The surface that this antibody Fv covers on its target, a phage tail assembly protein from Brevundimonas, is mostly helical. It mixes hydrophobic side chains with scattered charges and takes in a stretch near the N-terminus. All structures and binding effects described here come from computation, and none has been measured.

Target sequence: MSDTELQSGDDEAPAFERGVDDNGRAWVKVPLQRPLQRADNKYDHVIVRAPLGSDYQGTSLSAIHQADYNALCVVIPRITEPVIHKQDLQRMPSDDLAMISGEVVAFLYTRAQRRQLGLTE

Starting Fv: VH: QVQLVQSGAEVKKPGASVKVSCKASGYTFTDYFIGWFRQAPGQGLEWIGDILLGLDIENYNEIFKGKATMTADTSTNTAYMELSSLRSEDTAVYYCSRHWFFRPPDYWGQGTLVTVSS VL: DIQMTQRPDSLSASVGDRVTMSCKSSQSLYSSFLRVYLLTWYQQKPGQPPKLLIYWASRRASGVPDRFSGSGSGTDFTFTISSLQPEDIATYYCQNYNIGSVTFGQGTKVEIK

Predicted complex (target, then binder):
């Protein structure tokens, strides 16, 4: 499901709804090809939030940048709503994994996050 | 429909510079990488680098660092690739493309022939 | 960087033939998180840009005819045209992708006998 009507045609280009909350924390709404099932609810999307410094604890920025399995399995549950647990990731289609992990890696490169982490040009 | 339209062919002398443009339409320009490639006559494709302007990401193939410079203008949805200190070996068709993380380029510009000769 | 080697360099076949070509990488292209191989096949006709056919080793891109397929694992990949058509005359390239690094094979040229 596309959440925003762009001027583009019917292509598969991702056009995800994005925003910044009141505390300046970026988020992106990622549509899922396979809905996430939780008890009485199905979720056809997840919200991915920009990781805070504490969300990386137990892993490293280099590992996230390389899409390391263990690193992403640590960080993704901490920054998704609804929470995507490790066992959800193990069953998730590769298309959904790629979209979610692409957004996680993209957050390492946000201008504000690069400055906060000491990563400058 | 996604479209990437490149500037026209260029003829340059050794030592000069060339700047190739790639105008994007049909999608949100700042949401995707623009990649740059070249293909010398009769040869395969060579990756120059890519840029994601909305996130200030630039990746260069090591052999093009210091020779290629990628920029973009969000007011015109146009990406640029400039090659400096041109040599005859830089004669090639230059392509722009669009991609995202973990996905290969899905749309390509029509190509720009750059000929470097005395 | 990862080296990509294609075979054969060229081939000739008749319309309707099954055509097969290979691509070998110097390292595994597997992504354990994504559970796919990061291997792509492009078609390029003379004077045209590359056209995406197959990504993640075996997934057809949107609008690509089902006569085109890809398979393989580890470092060894195969691209197949199940029934060659006249419009399939082109050079075919395999490509790998890593963040910040993109490498192509040297290409396999397909001609009609």

HC and LC mark the antibody's heavy and light chains, and residues without either label belong to the target. Numbering runs sequentially along each chain rather than by an antibody scheme. Each round modifies the incumbent, the best design so far, and is judged against it.

Round 1 tries LC Phe33→Leu, and predicted binding is reduced. In CDR-L1, the phenylalanine rests against Tyr69, Leu72, Ile76, Leu89, Leu97 and Ser101. Leucine keeps Tyr69, Leu72 and Ser101 but loses the rest, while HC Phe102 loses contact with Gly102. The smaller side chain probably underfills this hydrophobic pocket.

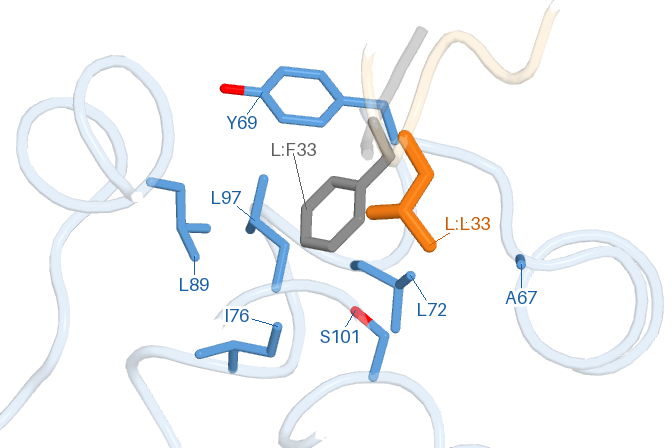
LC Phe33→Leu, with the old side chain in gray, the new one in orange, and target residues including Tyr69, Leu72, Ile76, Leu89 and Leu97 in blue. Dashes in these pictures mark polar contacts in a single prediction; only those that persist from model to model count as bonds in the text.

With LC Arg35→Ser in round 2, predicted affinity is much lower. This CDR-L1 arginine hydrogen-bonds to the backbone of Leu89 and Met92, and the serine variant cannot be placed reliably on the target. Serine is presumably too short to reach those backbone groups. As the only change, it suggests that the arginine is an anchor.

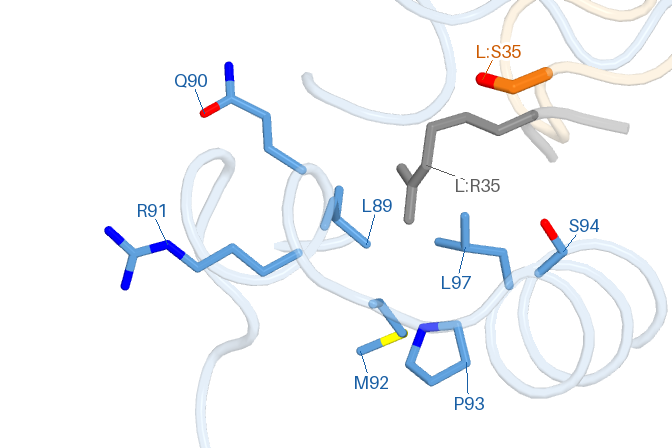
LC Arg35→Ser beside the target segment from Leu89 to Ser94.

Round 3 combines HC Tyr32→Leu/LC Arg35→Tyr and ranks far worse. The CDR-H1 tyrosine lies against Ala13 in the incumbent, but the variant's binding mode is too uncertain to assign new contacts. Losing the arginine's hydrogen bonds could be explanation enough, given round 2, although the HC substitution may contribute.

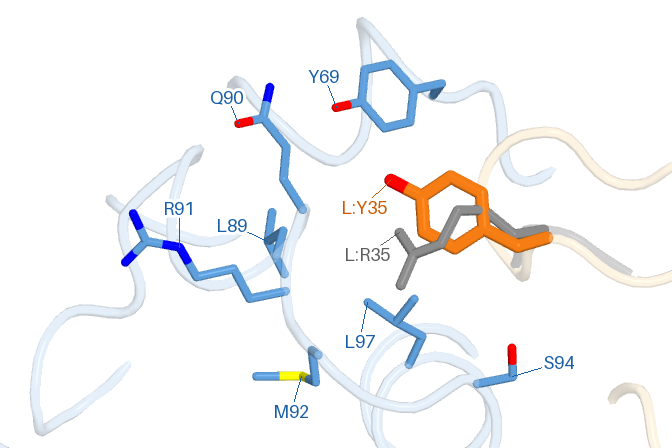
LC Arg35→Tyr, shown with Leu89, Met92 and neighboring target residues.

HC Asp56→Glu, in round 4, leaves predicted binding essentially unchanged. The CDR-H2 aspartate only grazes Arg111 and Arg114, and glutamate finds no lasting partner despite its extra length. HC Trp100 picks up contact with Gly102, to no evident benefit. An acid near arginines does not guarantee a salt bridge, and the starting design remains the incumbent.

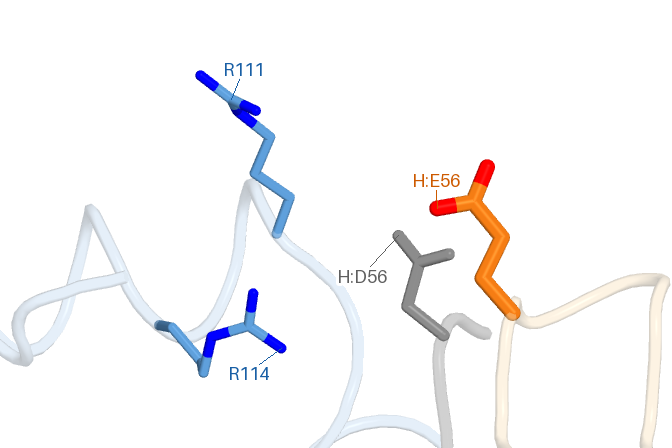
HC Asp56→Glu with the target's Arg111 and Arg114.

In round 5, LC Trp56→Gly ranks about level with the incumbent. The CDR-L2 tryptophan covers Ser94, Asp95 and Ala98, whereas glycine makes no consistent contact. The Fv shifts, and LC Leu34 loses its backbone hydrogen bond to Ser94. Meanwhile HC Leu55 gains contact with Tyr109, HC Trp100 with Gly102, and HC Phe102 with Val105. These gains may offset the losses, but the substitution is not kept.

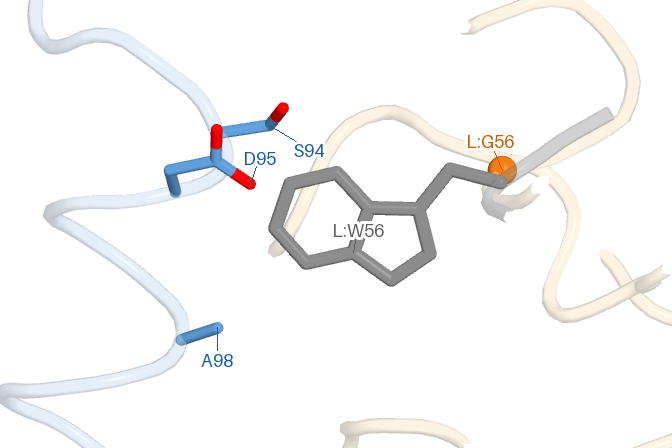
LC Trp56→Gly next to Ser94, Asp95 and Ala98.

Round 6 introduces LC Ser32→Glu, and predicted binding is improved. At this CDR-L1 position, serine hardly reaches Tyr69, while glutamate settles against it. No salt bridge appears, so the benefit may come from the longer side chain lying along the aromatic ring. This variant becomes the incumbent.

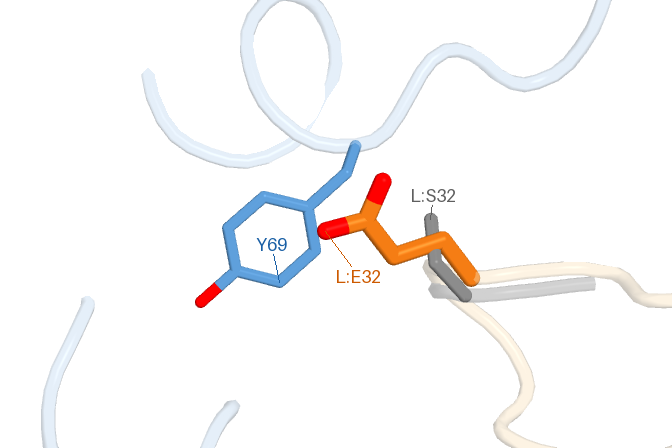
LC Ser32→Glu alongside Tyr69.

Predicted affinity is higher with LC Tyr37→Asn, the substitution in round 7. Neither residue maintains contact with the target, so the contacts offer no explanation. An indirect effect on the shape of CDR-L1 is conceivable. The asparagine joins LC Glu32 in the incumbent.

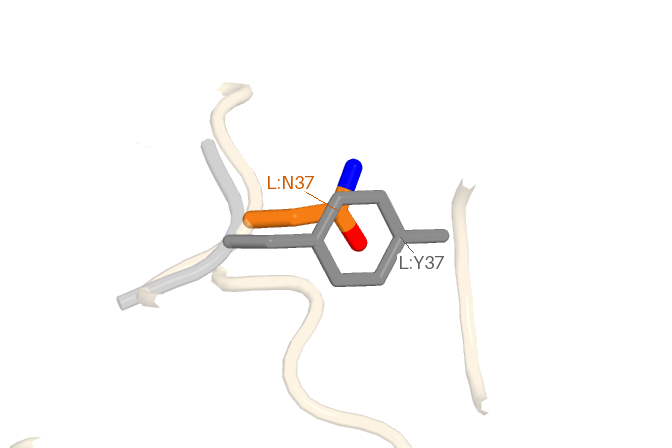
LC Tyr37→Asn, with no target residue near enough to be drawn.

Round 8 pairs HC Trp100→His/LC Glu32→Trp, and the design ranks worse. In the incumbent, the CDR-H3 tryptophan only brushes Met99 and Glu103, and histidine instead leans on Phe16. The new LC tryptophan, for all its bulk, makes less contact with Tyr69 than glutamate does. Either change could be responsible, and neither is kept.

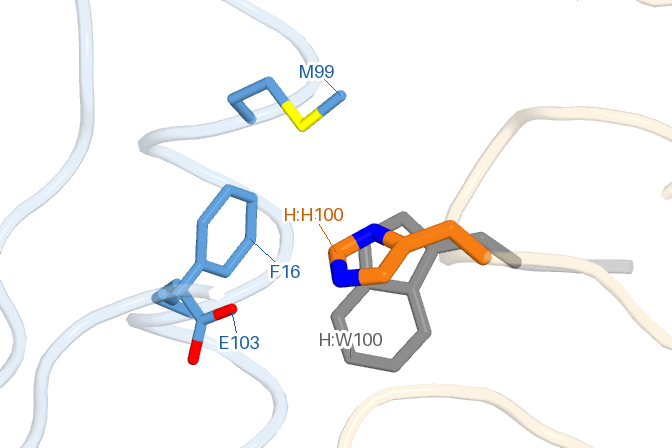
HC Trp100→His among Phe16, Met99 and Glu103.

For LC Glu32→Tyr/LC Arg35→Lys in round 9, predicted binding is sharply reduced. Tyrosine makes only glancing contact with Tyr69. Lysine preserves the hydrogen bonds to the Leu89 and Met92 backbone, adds one to that of Gln90, and rests against Gln90 and Leu97, while the Fv shifts position. Those contacts do not account for so large a drop, and the two substitutions cannot be separated. A longer list of contacts need not mean a better design.

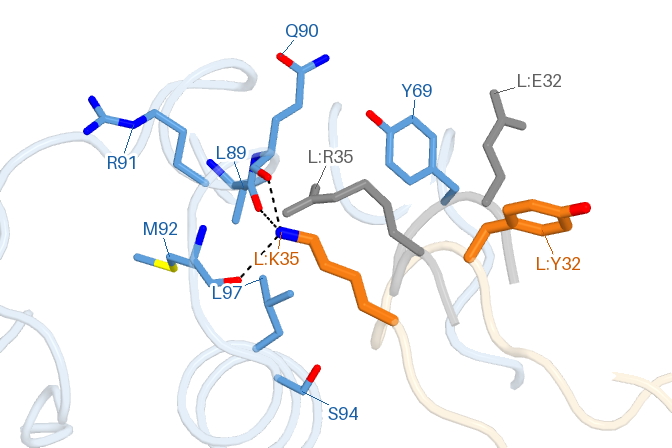
LC Glu32→Tyr/LC Arg35→Lys with Tyr69, Leu89, Gln90, Met92 and Leu97.

Round 10 makes HC Phe101→Asp/HC Arg103→Tyr, giving much lower predicted affinity. In CDR-H3, the phenylalanine covers Gly102, Val105 and Ala106, and the arginine forms a salt bridge with Asp95. The variant docks differently: aspartate hydrogen-bonds to His65 and Tyr109, while tyrosine bonds to the Gln116 backbone and lies against Gln116 and Leu117. Putting a charge on a nonpolar patch while removing a salt bridge plausibly undermines the original arrangement, though each change's share is unknown.

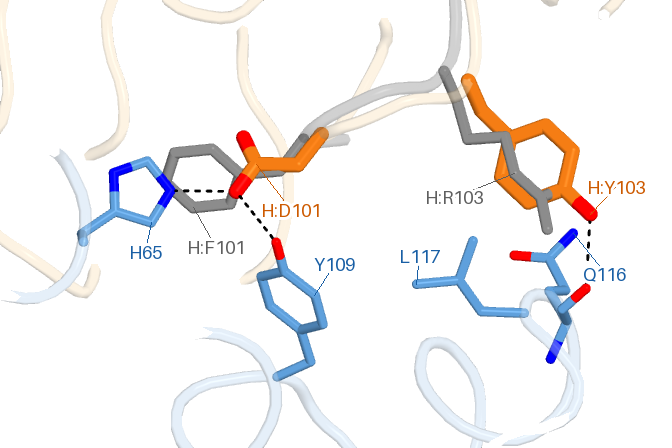
HC Phe101→Asp/HC Arg103→Tyr near His65, Tyr109, Gln116 and Leu117, with the old binder overlaid on the new pose.

LC Leu34→Trp/LC Ile99→Val, in round 11, ranks far worse. The CDR-L1 leucine fits against Leu97 and Ala98 and makes a backbone hydrogen bond to Ser94, while the CDR-L3 isoleucine merely skims His65, Val105 and Tyr109. No dependable model of the variant complex emerges. Crowding by tryptophan is a reasonable guess, but the valine is not tested alone.

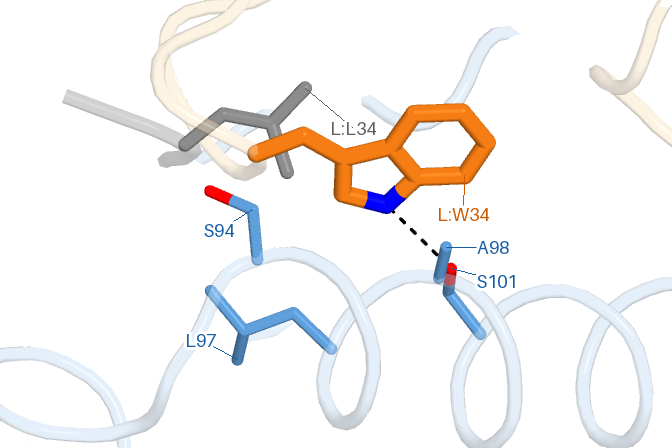
LC Leu34→Trp facing Ser94, Leu97, Ala98 and Ser101.

In round 12, HC Gly54→Arg/HC Trp100→Tyr improves predicted binding. Where glycine offers no stable contact from CDR-H2, arginine forms a salt bridge with Glu103 and lies against Arg18, despite their like charges. Tyrosine replaces the tryptophan's marginal contacts with packing against Phe16 and Met99 and a hydrogen bond to Glu103. HC Asp31 also comes to rest on Phe16. Both new side chains suit the acidic Glu103, so credit belongs to the pair, which enters the incumbent.

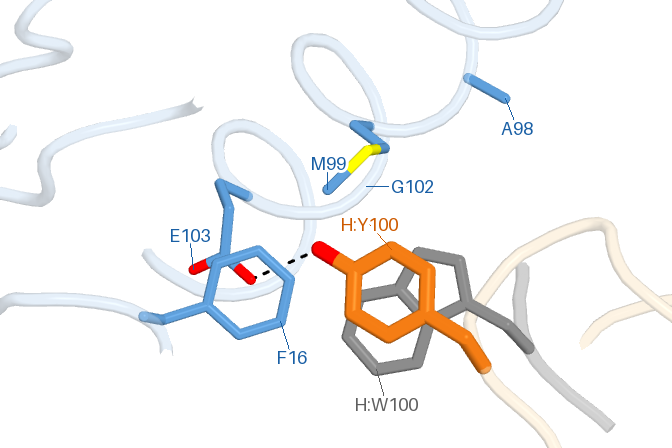
HC Trp100→Tyr with Phe16, Met99 and Glu103.

Round 13 tests HC Tyr32→Phe/HC Tyr100→His, and predicted affinity is lower. The Fv shifts, and phenylalanine does not hold the contact with Ala13. Histidine loses Phe16 and the hydrogen bond to Glu103, and scarcely meets Met99. Its shorter reach may be the problem, although the missing hydroxyl at HC position 32 could also matter. Both tyrosines stay.

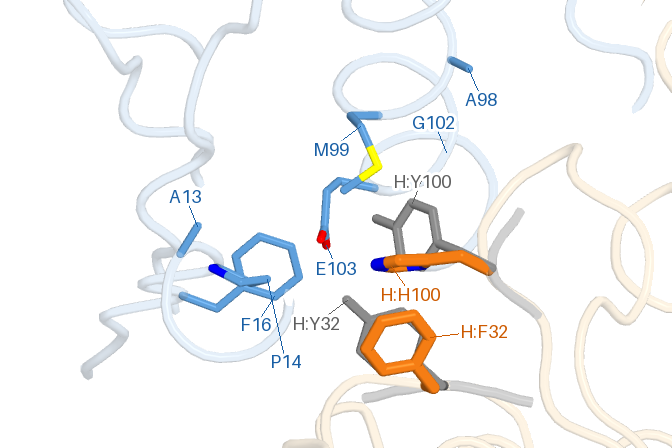
HC Tyr32→Phe/HC Tyr100→His near Ala13, Phe16, Met99 and Glu103.

With LC Leu34→Ile/LC Ala61→Ser in round 14, predicted binding is about the same. Isoleucine retains the backbone hydrogen bond to Ser94 and the contact with Ala98, and packs against Ser94 in place of Leu97. In CDR-L2, alanine's faint contact with Asp10 disappears with serine. These conservative changes appear tolerated, but the incumbent stands.

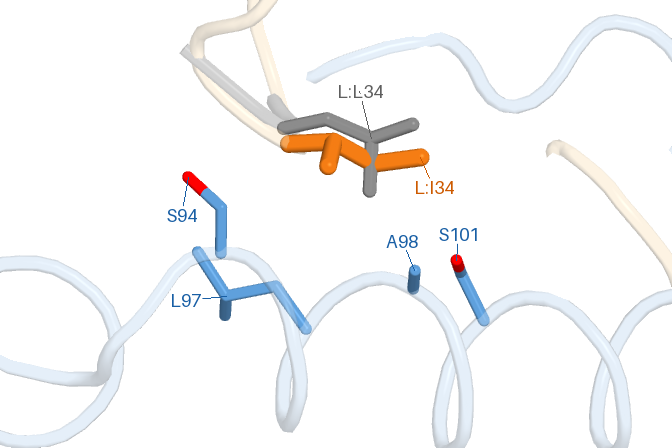
LC Leu34→Ile beside Ser94, Leu97 and Ala98.

The best design overall is that of round 12, carrying HC Gly54→Arg/HC Trp100→Tyr/LC Ser32→Glu/LC Tyr37→Asn. It ranks far better than the start, and its interface is modelled with confidence.

Final Fv: VH: QVQLVQSGAEVKKPGASVKVSCKASGYTFTDYFIGWFRQAPGQGLEWIGDILLRLDIENYNEIFKGKATMTADTSTNTAYMELSSLRSEDTAVYYCSRHYFFRPPDYWGQGTLVTVSS VL: DIQMTQRPDSLSASVGDRVTMSCKSSQSLYSEFLRVNLLTWYQQKPGQPPKLLIYWASRRASGVPDRFSGSGSGTDFTFTISSLQPEDIATYYCQNYNIGSVTFGQGTKVEIK

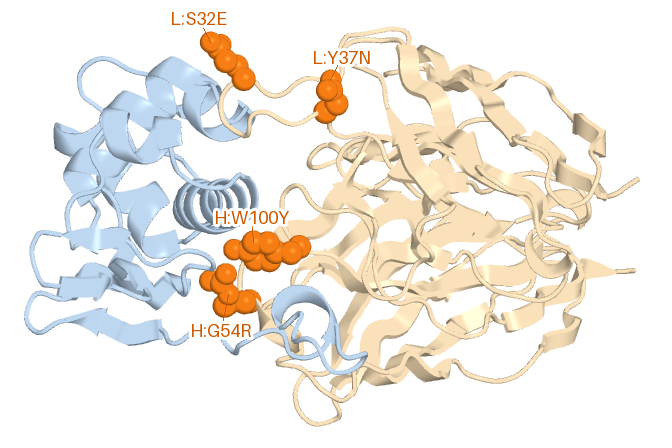
The whole final complex, with the target in pale blue, the binder in pale orange, and side chains that differ from the start as orange spheres.

Against this target, the predictions favor a CDR-L1 with phenylalanine at LC 33 to fill the hydrophobic pocket, arginine at LC 35 to reach the Leu89 and Met92 backbone, and a medium-sized aliphatic residue at LC 34. Glutamate at LC 32 suits Tyr69, and asparagine at LC 37 is preferred to tyrosine for reasons unknown. On the heavy chain, they favor HC Arg54 together with HC Tyr100 around Glu103, and keeping HC Phe101 on its nonpolar patch along with HC Arg103 opposite Asp95. HC 56 and LC 56 appear more forgiving. The predictions argue against shrinking LC Phe33 or replacing LC Arg35. More tentatively, since these changes come only in pairs, they discourage aromatics at LC 32, tryptophan at LC 34, histidine at HC 100 and an acid at HC 101.